Researcher: The target is an RNA polymerase sigma-70 ECF-like HTH domain-containing protein from Bacteroidota: MLFLESSGFRPTAFLPLWRMNSPPTKIIHKCIKNDRKAQSELYQHCFAYLLAICFRYKRNREDAVALLNEGFLKVLLNLKDYDEERDFFSWIATIMVNSAIDDFRKNKNYQQQTDFKEADEDFEEIELGKGLASVMDELSLNDVKELIFKLPENERLVFSLYEFEGYKHHEIAEKLNCSERSSKRYLASAKEILKGKLISMSNLKRVV

The starting design is a 66-residue minibinder: MTKEELEEALKELTEDYIKVRKKMVERAKKEDGDDSRLQNFLIRLYDEFFLDPRANLLKKIKEKEK

Backbone model:
Amino acid sequence: MLFLESSGFRPTAFLPLWRMNSPPTKIIHKCIKNDRKAQSELYQHCFAYLLAICFRYKRNREDAVALLNEGFLKVLLNLKDYDEERDFFSWIATIMVNSAIDDFRKNKNYQQQTDFKEADEDFEEIELGKGLASVMDELSLNDVKELIFKLPENERLVFSLYEFEGYKHHEIAEKLNCSERSSKRYLASAKEILKGKLISMSNLKRVV
Amino acid sequence: MTKEELEEALKELTEDYIKVRKKMVERAKKEDGDDSRLQNFLIRLYDEFFLDPRANLLKKIKEKEK
Repeated sequence: MLFLESSGFRPTAFLPLWRMNSPPTKIIHKCIKNDRKAQSELYQHCFAYLLAICFRYKRNREDAVALLNEGFLKVLLNLKDYDEERDFFSWIATIMVNSAIDDFRKNKNYQQQTDFKEADEDFEEIELGKGLASVMDELSLNDVKELIFKLPENERLVFSLYEFEGYKHHEIAEKLNCSERSSKRYLASAKEILKGKLISMSNLKRVV
Repeated sequence: MTKEELEEALKELTEDYIKVRKKMVERAKKEDGDDSRLQNFLIRLYDEFFLDPRANLLKKIKEKEK
């Protein structure tokens, strides 16, 4: 049964990774030998970090924790193969991302096409340009993280795989069992949603 | 708008774009990990935003030369 520090917990989607301490080597070795106390200690040590990763792929806490628990079992199963020359948190992040991809495959019910509409904005381009410059100058990364968190799940998944994990569209297509065209459409849709949100912020700032 | 007004607007937009983009690049240098990737994504997104208004203003300036 999972130990949860989840009462009232509202983690950010992007916790600072460089501030996590690697677990002691002896804890890792005990986990490989199925020591339940060591496994619980490793779970607690990694929980906040792994949950932040899972929120890239799940919108609610219950689904994110379920994904986390599934992925952590895979971490335990693969600890014997962990190369100590790799950063531990980078290594478990890879396992969690692969678990998120596997979860998506089990539950794939979406191939969403989003048509992009062209607009006639010839006389509005000057004001749009000025507004966007102002927004981009003042925009914090926390603001952007909130916008990304609100993306629809498919858009957020493809965006995260492309922009954070560095996969190319053909690789994303293979991992998600979709066409390369669908992967490109989800990323484009994510960009258009973000553009719309940034334009809205620009208009609100000028009007207010 | 006159051709001269459009040319001045394009100049101002270009100057704003260069100034803000330079600030965004400097912010990206201060970040690492996911934050650096996100900042670099924002720079690419801003570049895409800038190209549309520039192209439309250049088209309007060309139309005024007739």

Where do they meet?

Modeller: The binder's two helices lie across a mostly helical site. The target offers hydrophobic side chains, including Ile126, Leu132, Met136, Leu141 and Phe164, among charged ones such as Asp137, Glu163, Lys191 and Lys195. All structures and binding effects here are computed and would need experiments to confirm them. Each mutant is compared with the template, the best design so far.

Researcher: Binder Arg27, in the first helix, hydrogen-bonds to the backbone of target Met136 and Asp137. What does Arg27→His do?

Modeller: The mutant ranks worse and is set aside. His27 has no stable target contact, probably because it is too short to reach that backbone.

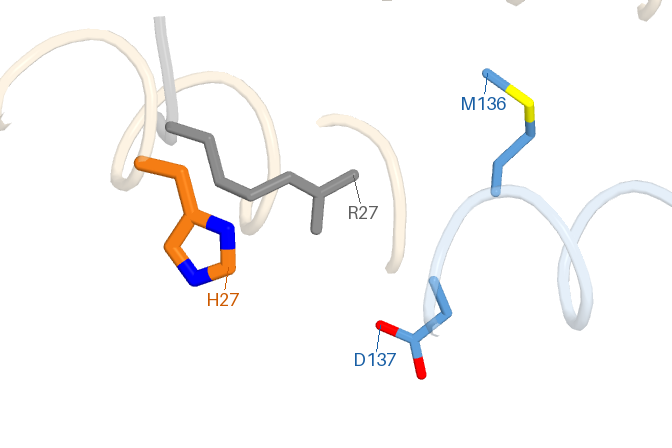
Arg27→His beside target Met136 and Asp137, with the old side chain gray, the new one orange and target residues blue. Dashes in these pictures mark polar contacts in a single prediction; the text goes by what most predictions agree on, which may be fewer bonds.

Researcher: In the second helix, binder Arg44 forms a salt bridge with target Glu163. What about Arg44→His?

Modeller: It is expected to reduce affinity, so arginine stays. His44 finds no lasting partner and the binder shifts. A shorter, mostly neutral side chain is presumably a poor match for the carboxylate.

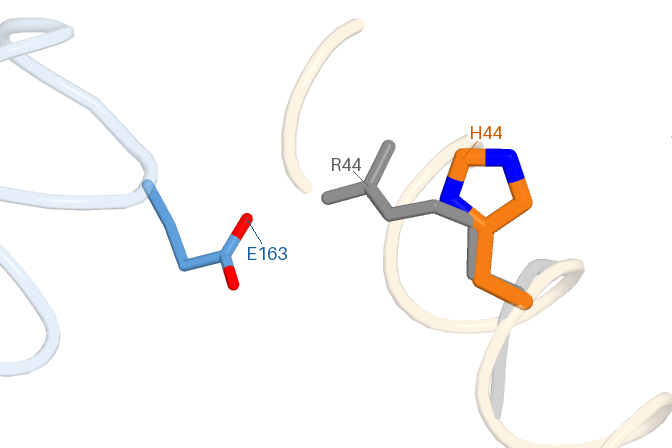
Arg44→His with target Glu163.

Researcher: Binder Phe49, in the same helix, rests against target Leu132, Lys195 and Leu198. How does Phe49→Met fare?

Modeller: It is predicted to bind better and becomes the template. Met49 keeps those neighbours and adds target Ile199, while binder Glu48 gains packing against target Lys195. Flexible methionine may fit this hydrophobic patch more closely than a rigid ring.

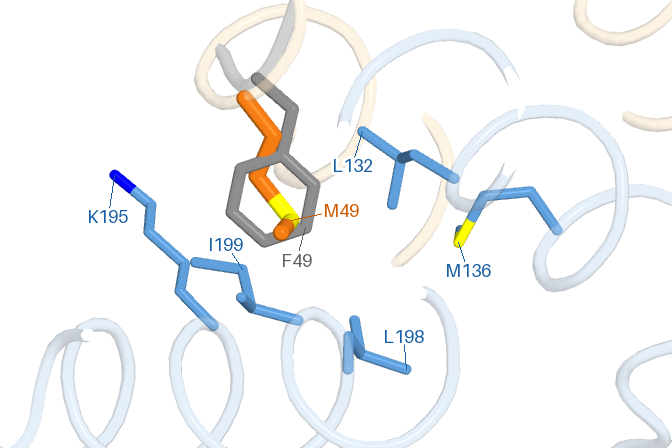
Phe49→Met among target Leu132, Met136, Lys195, Leu198 and Ile199.

Researcher: Early in the second helix, binder Asp34 pairs with target Arg56 and touches Phe164. What follows from Asp34→Ala?

Modeller: It ranks about the same, leaving the template unchanged. Ala34 loses the salt bridge and only grazes Phe164, suggesting that the aspartate's contacts bring little net benefit.

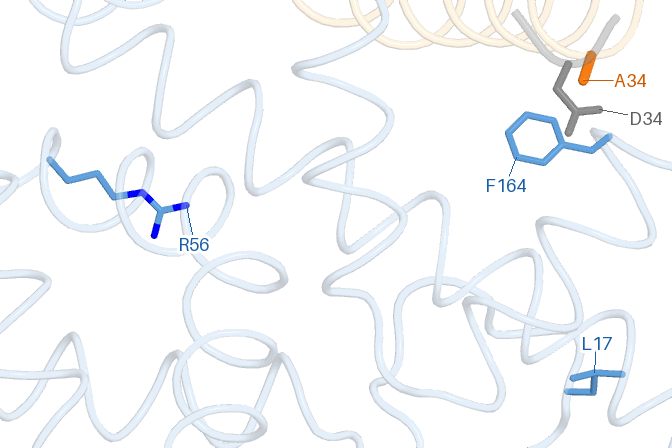
Asp34→Ala near target Arg56 and Phe164.

Researcher: Toward that helix's other end, binder Leu57 lies against target Ile126. And Leu57→Asn?

Modeller: That mutant is predicted to bind far worse and is dropped. It cannot be placed reliably on the target, so its contacts are unknown. A polar amide probably cannot replace leucine's hydrophobic contact.

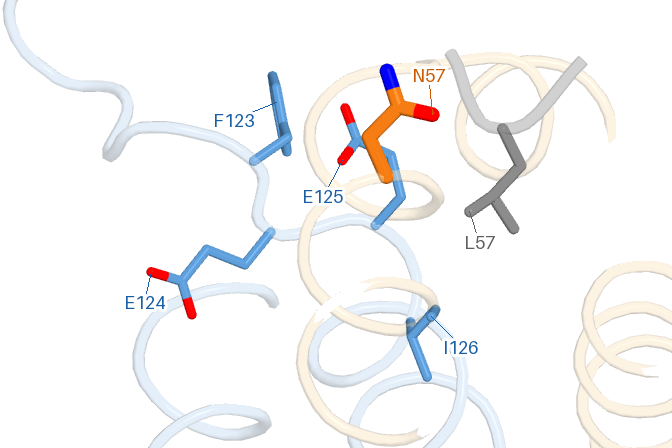
Leu57→Asn overlaid on the template's pose, near target Phe123, Glu125 and Ile126.

Researcher: Binder Leu45, midway along the second helix, sits against target Lys191 and Lys195. What happens with Leu45→Glu?

Modeller: It underperforms by a wide margin in silico, so leucine remains. The binder shifts, Glu45 hardly meets Lys191, and binder Glu48 loses its salt bridges to those lysines and its packing on Lys195. Lysine has a long hydrocarbon stem, and this position may face the stems rather than the charged tips.

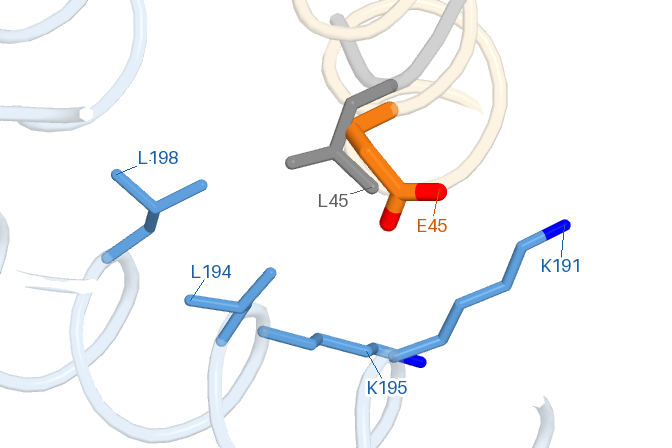
Leu45→Glu with target Lys191, Leu194, Lys195 and Leu198.

Researcher: Binder Ala9, in the first helix, touches target Ile126. How does Ala9→Ser compare?

Modeller: Predicted binding is essentially unchanged, and the template keeps alanine. Ser9 still meets Ile126, so the added hydroxyl seems tolerated without offering anything.

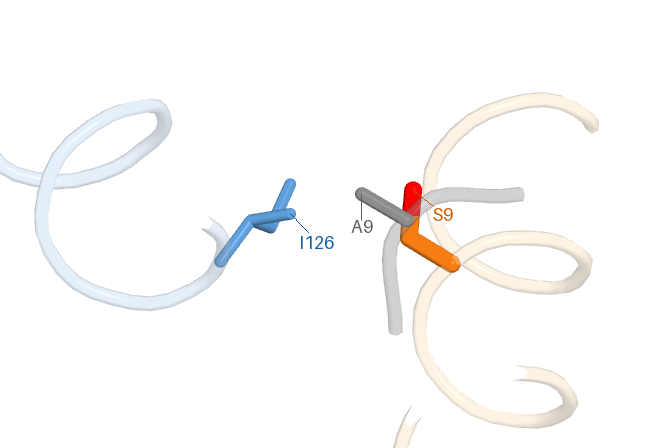
Ala9→Ser beside target Ile126.

Researcher: Back at binder Asp34, with its contacts to target Arg56 and Phe164, what does Asp34→Tyr do?

Modeller: It ranks level with the template and is not adopted. Tyr34 leans on target Lys145 and Phe164, the salt bridge goes, and binder Leu38 loses contact with target Ile148. With alanine also tolerated, this position appears permissive about size and charge.

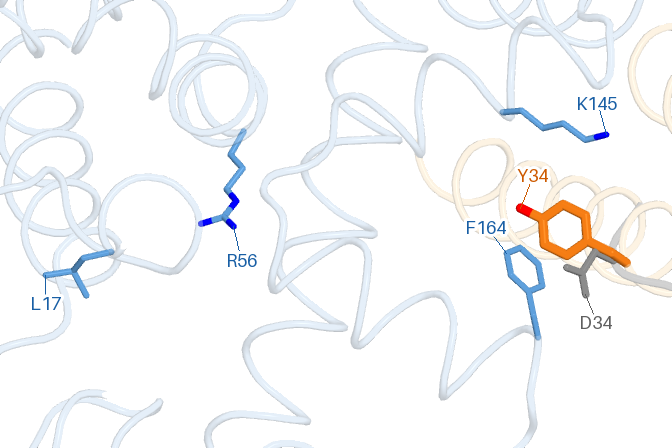
Asp34→Tyr near target Arg56, Lys145 and Phe164.

Researcher: And Leu45→Gln, replacing the binder leucine that lies along target Lys191 and Lys195?

Modeller: It is expected to reduce affinity sharply and is discarded. No dependable bound arrangement emerges. Because neutral glutamine suffers as glutamate does, the likely common cause is lost hydrophobic packing rather than charge alone.

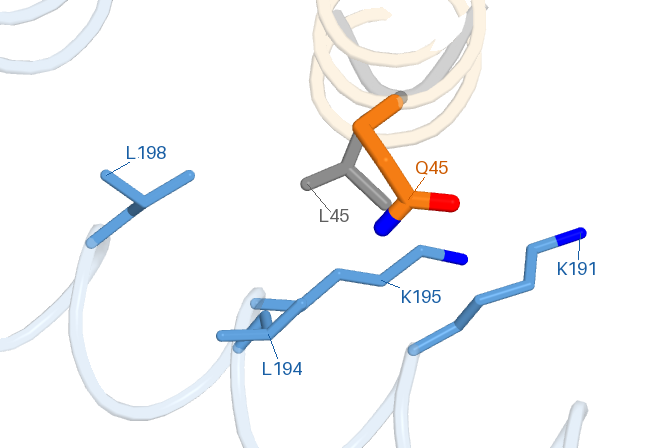
Leu45→Gln overlaid on the template's pose, with target Lys191, Leu194, Lys195 and Leu198.

Researcher: Binder Lys23, in the first helix, makes a salt bridge to target Asp137. What about Lys23→Arg?

Modeller: The two perform alike in silico, so lysine stays. Arg23 makes the same bridge, and either positive side chain apparently serves.

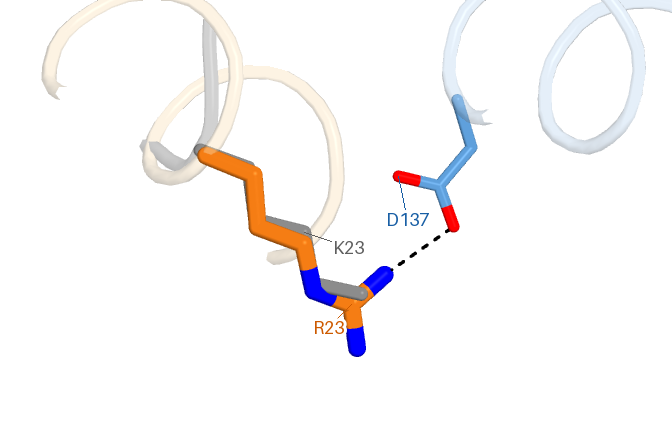
Lys23→Arg with target Asp137.

Researcher: Binder Glu48, in the second helix, pairs with target Lys191 and Lys195 and also rests on the latter. How does Glu48→Arg fare?

Modeller: It ranks far worse and is not kept. The binder adopts a different pose, with Arg48 against target Leu141. Reversing the charge probably turns attraction to the lysines into repulsion.

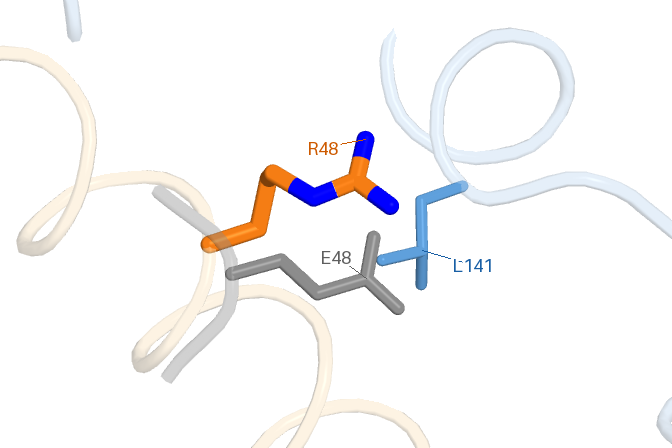
Glu48→Arg near target Leu141, with the old binder overlaid on the new pose.

Researcher: Binder Ala9 touches target Ile126, while binder Asp35, in the second helix, contacts target Leu141 and forms a salt bridge with Lys145. What do Ala9→Gly and Asp35→Asn do together?

Modeller: The pair is expected to enhance affinity, and both enter the template. Gly9 only brushes Ile126, while Asn35 stays on Leu141 and hydrogen-bonds to Lys145. Target Lys130 gains a salt bridge with binder Glu12 and loses contact with binder Leu13. That exchange might help, but neither substitution can be credited alone.

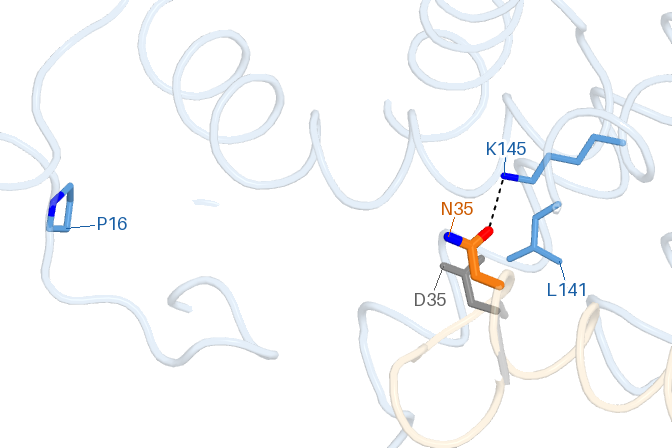
Asp35→Asn with target Pro16, Leu141 and Lys145.

Researcher: Binder Asn35 now meets target Leu141 and Lys145, and binder Asn56, further along the helix, touches and hydrogen-bonds to target Glu125. What about Asn35→Asp with Asn56→Glu?

Modeller: This mutant ranks about the same, so both asparagines stay. Asp35 keeps Leu141 and restores the Lys145 salt bridge, while Glu56 has no persistent contact, perhaps repelled by Glu125. The effects could be small or could cancel, so position 35's role remains unresolved.

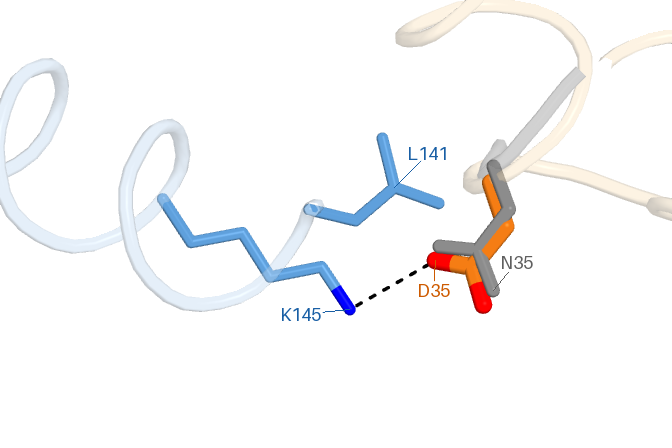
Asn35→Asp beside target Leu141 and Lys145.

Researcher: Binder Pro53, within the second helix, makes only glancing contact with target Glu125. What does Pro53→Leu do?

Modeller: It outperforms the template in silico and is carried forward. Leu53 settles against Glu125, binder Leu13 regains target Lys130, and binder Leu45 reaches target Leu198. Leucine offers more surface and the backbone hydrogen-bond donor that proline lacks, so both packing and a more regular helix may contribute.

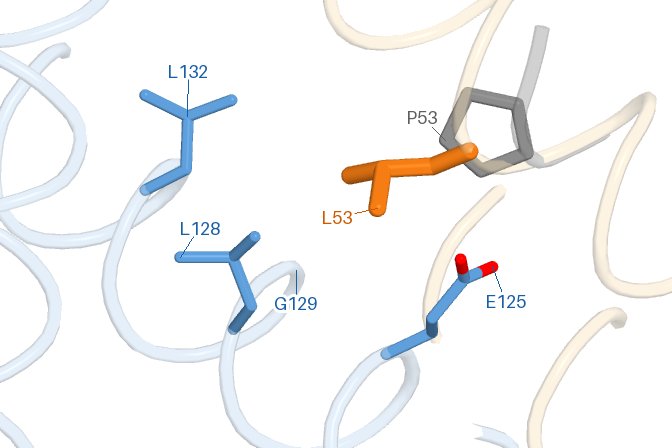
Pro53→Leu among target Glu125, Leu128, Gly129 and Leu132.

Researcher: Binder Phe41, also in the second helix, nestles among target Phe159, Glu163, Lys191 and Leu194. And Phe41→Gly?

Modeller: The mutant is predicted to bind worse, so phenylalanine remains. Gly41 scarcely reaches Glu163, binder Glu31 loses target Leu141, and binder Asp34 loses target Phe164. Removing the ring likely leaves a gap, and glycine may also loosen the helix.

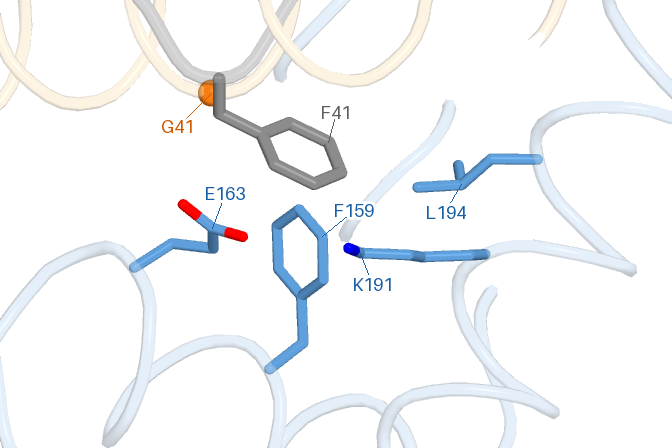
Phe41→Gly with target Phe159, Glu163, Lys191 and Leu194.

Researcher: In the first helix, binder Gly9 grazes target Ile126, and binder Leu13 covers target Ile126, Gly129 and Lys130. How does Gly9→Met with Leu13→Val compare?

Modeller: It ranks worse, and neither substitution is kept. Met9 lies against Ile126, and Val13 retains Ile126 and Gly129 but loses Lys130. Binder Leu45 also loses target Leu198. Bulk at position 9 or shorter reach at 13 could alter how the helices sit, but their effects cannot be separated.

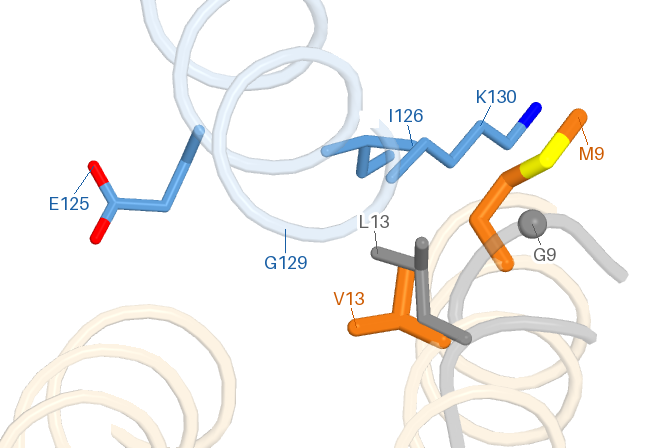
Gly9→Met and Leu13→Val near target Ile126, Gly129 and Lys130.

Researcher: In this template, binder Arg27 bonds to the backbone of target Met136 and Asp137 and also forms a salt bridge with Asp137. What happens with Arg27→Phe?

Modeller: Expected affinity is about the same, and arginine stays. Phe27 gives up the polar contacts and rests on target Leu141. That hydrophobic contact may compensate, whereas histidine, in an earlier template, finds no replacement.

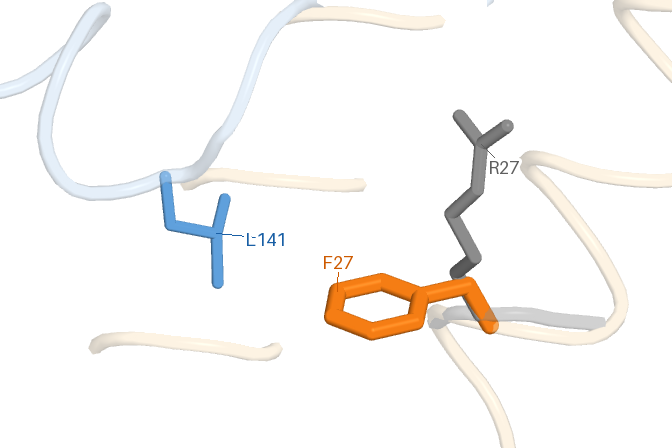
Arg27→Phe beside target Leu141, with the old binder overlaid on the new pose.

Researcher: Binder Asn56 has its packing and hydrogen bond with target Glu125. What about Asn56→Ile?

Modeller: It performs comparably in silico, so the template stands. Ile56 remains against Glu125 without the hydrogen bond, which suggests that bond is dispensable.

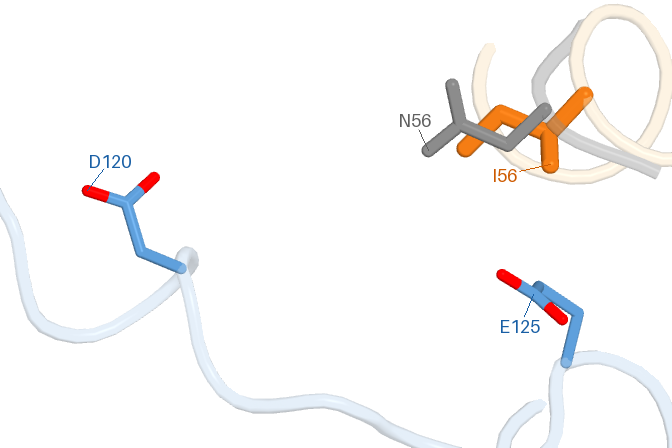
Asn56→Ile with target Asp120 and Glu125.

Researcher: Which design ranks best overall?

Modeller: The one carrying Ala9→Gly, Asp35→Asn, Phe49→Met and Pro53→Leu. It is predicted to bind far better than the starting design, with a confidently modelled interface. Its sequence is: MTKEELEEGLKELTEDYIKVRKKMVERAKKEDGDNSRLQNFLIRLYDEMFLDLRANLLKKIKEKEK

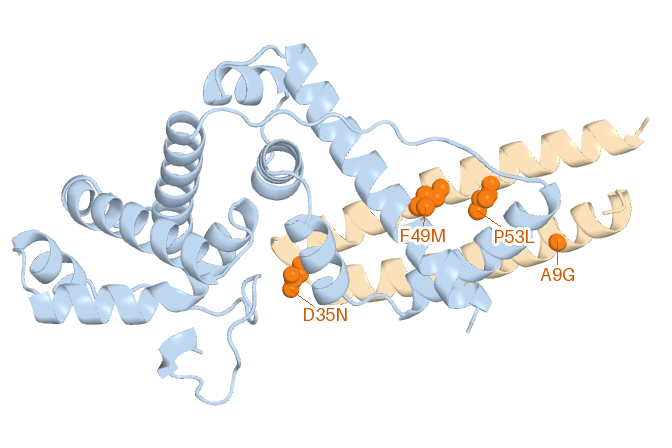
The final complex, with the target pale blue, the binder pale orange and side chains that differ from the start as orange spheres.

Researcher: What does this target want from a binder?

Modeller: The predictions favor a hydrophobic face along the binder's second helix. That means a large side chain like Phe41 by target Phe159 and Leu194, Leu45 along target Lys195 and Leu198, flexible Met49 by target Leu132 and Ile199, and Leu57 on target Ile126. Leucine is preferred to proline at binder position 53.

They also favor complementary charges beside that face, with binder Arg44 opposite target Glu163 and binder Glu48 opposite target Lys191 and Lys195. Binder position 27 seems to need a side chain that reaches the target, through either arginine's polar bonds or phenylalanine's packing. Binder Gly9 and Asn35 are supported only as a pair, while positions 34 and 56 appear tolerant, and 23 accepts lysine or arginine.

In the binder, the predictions argue most strongly against polar residues at 45 or 57 and a positive charge at 48. They also disfavor histidine at 27 or 44, glycine at 41, and methionine at 9 combined with valine at 13.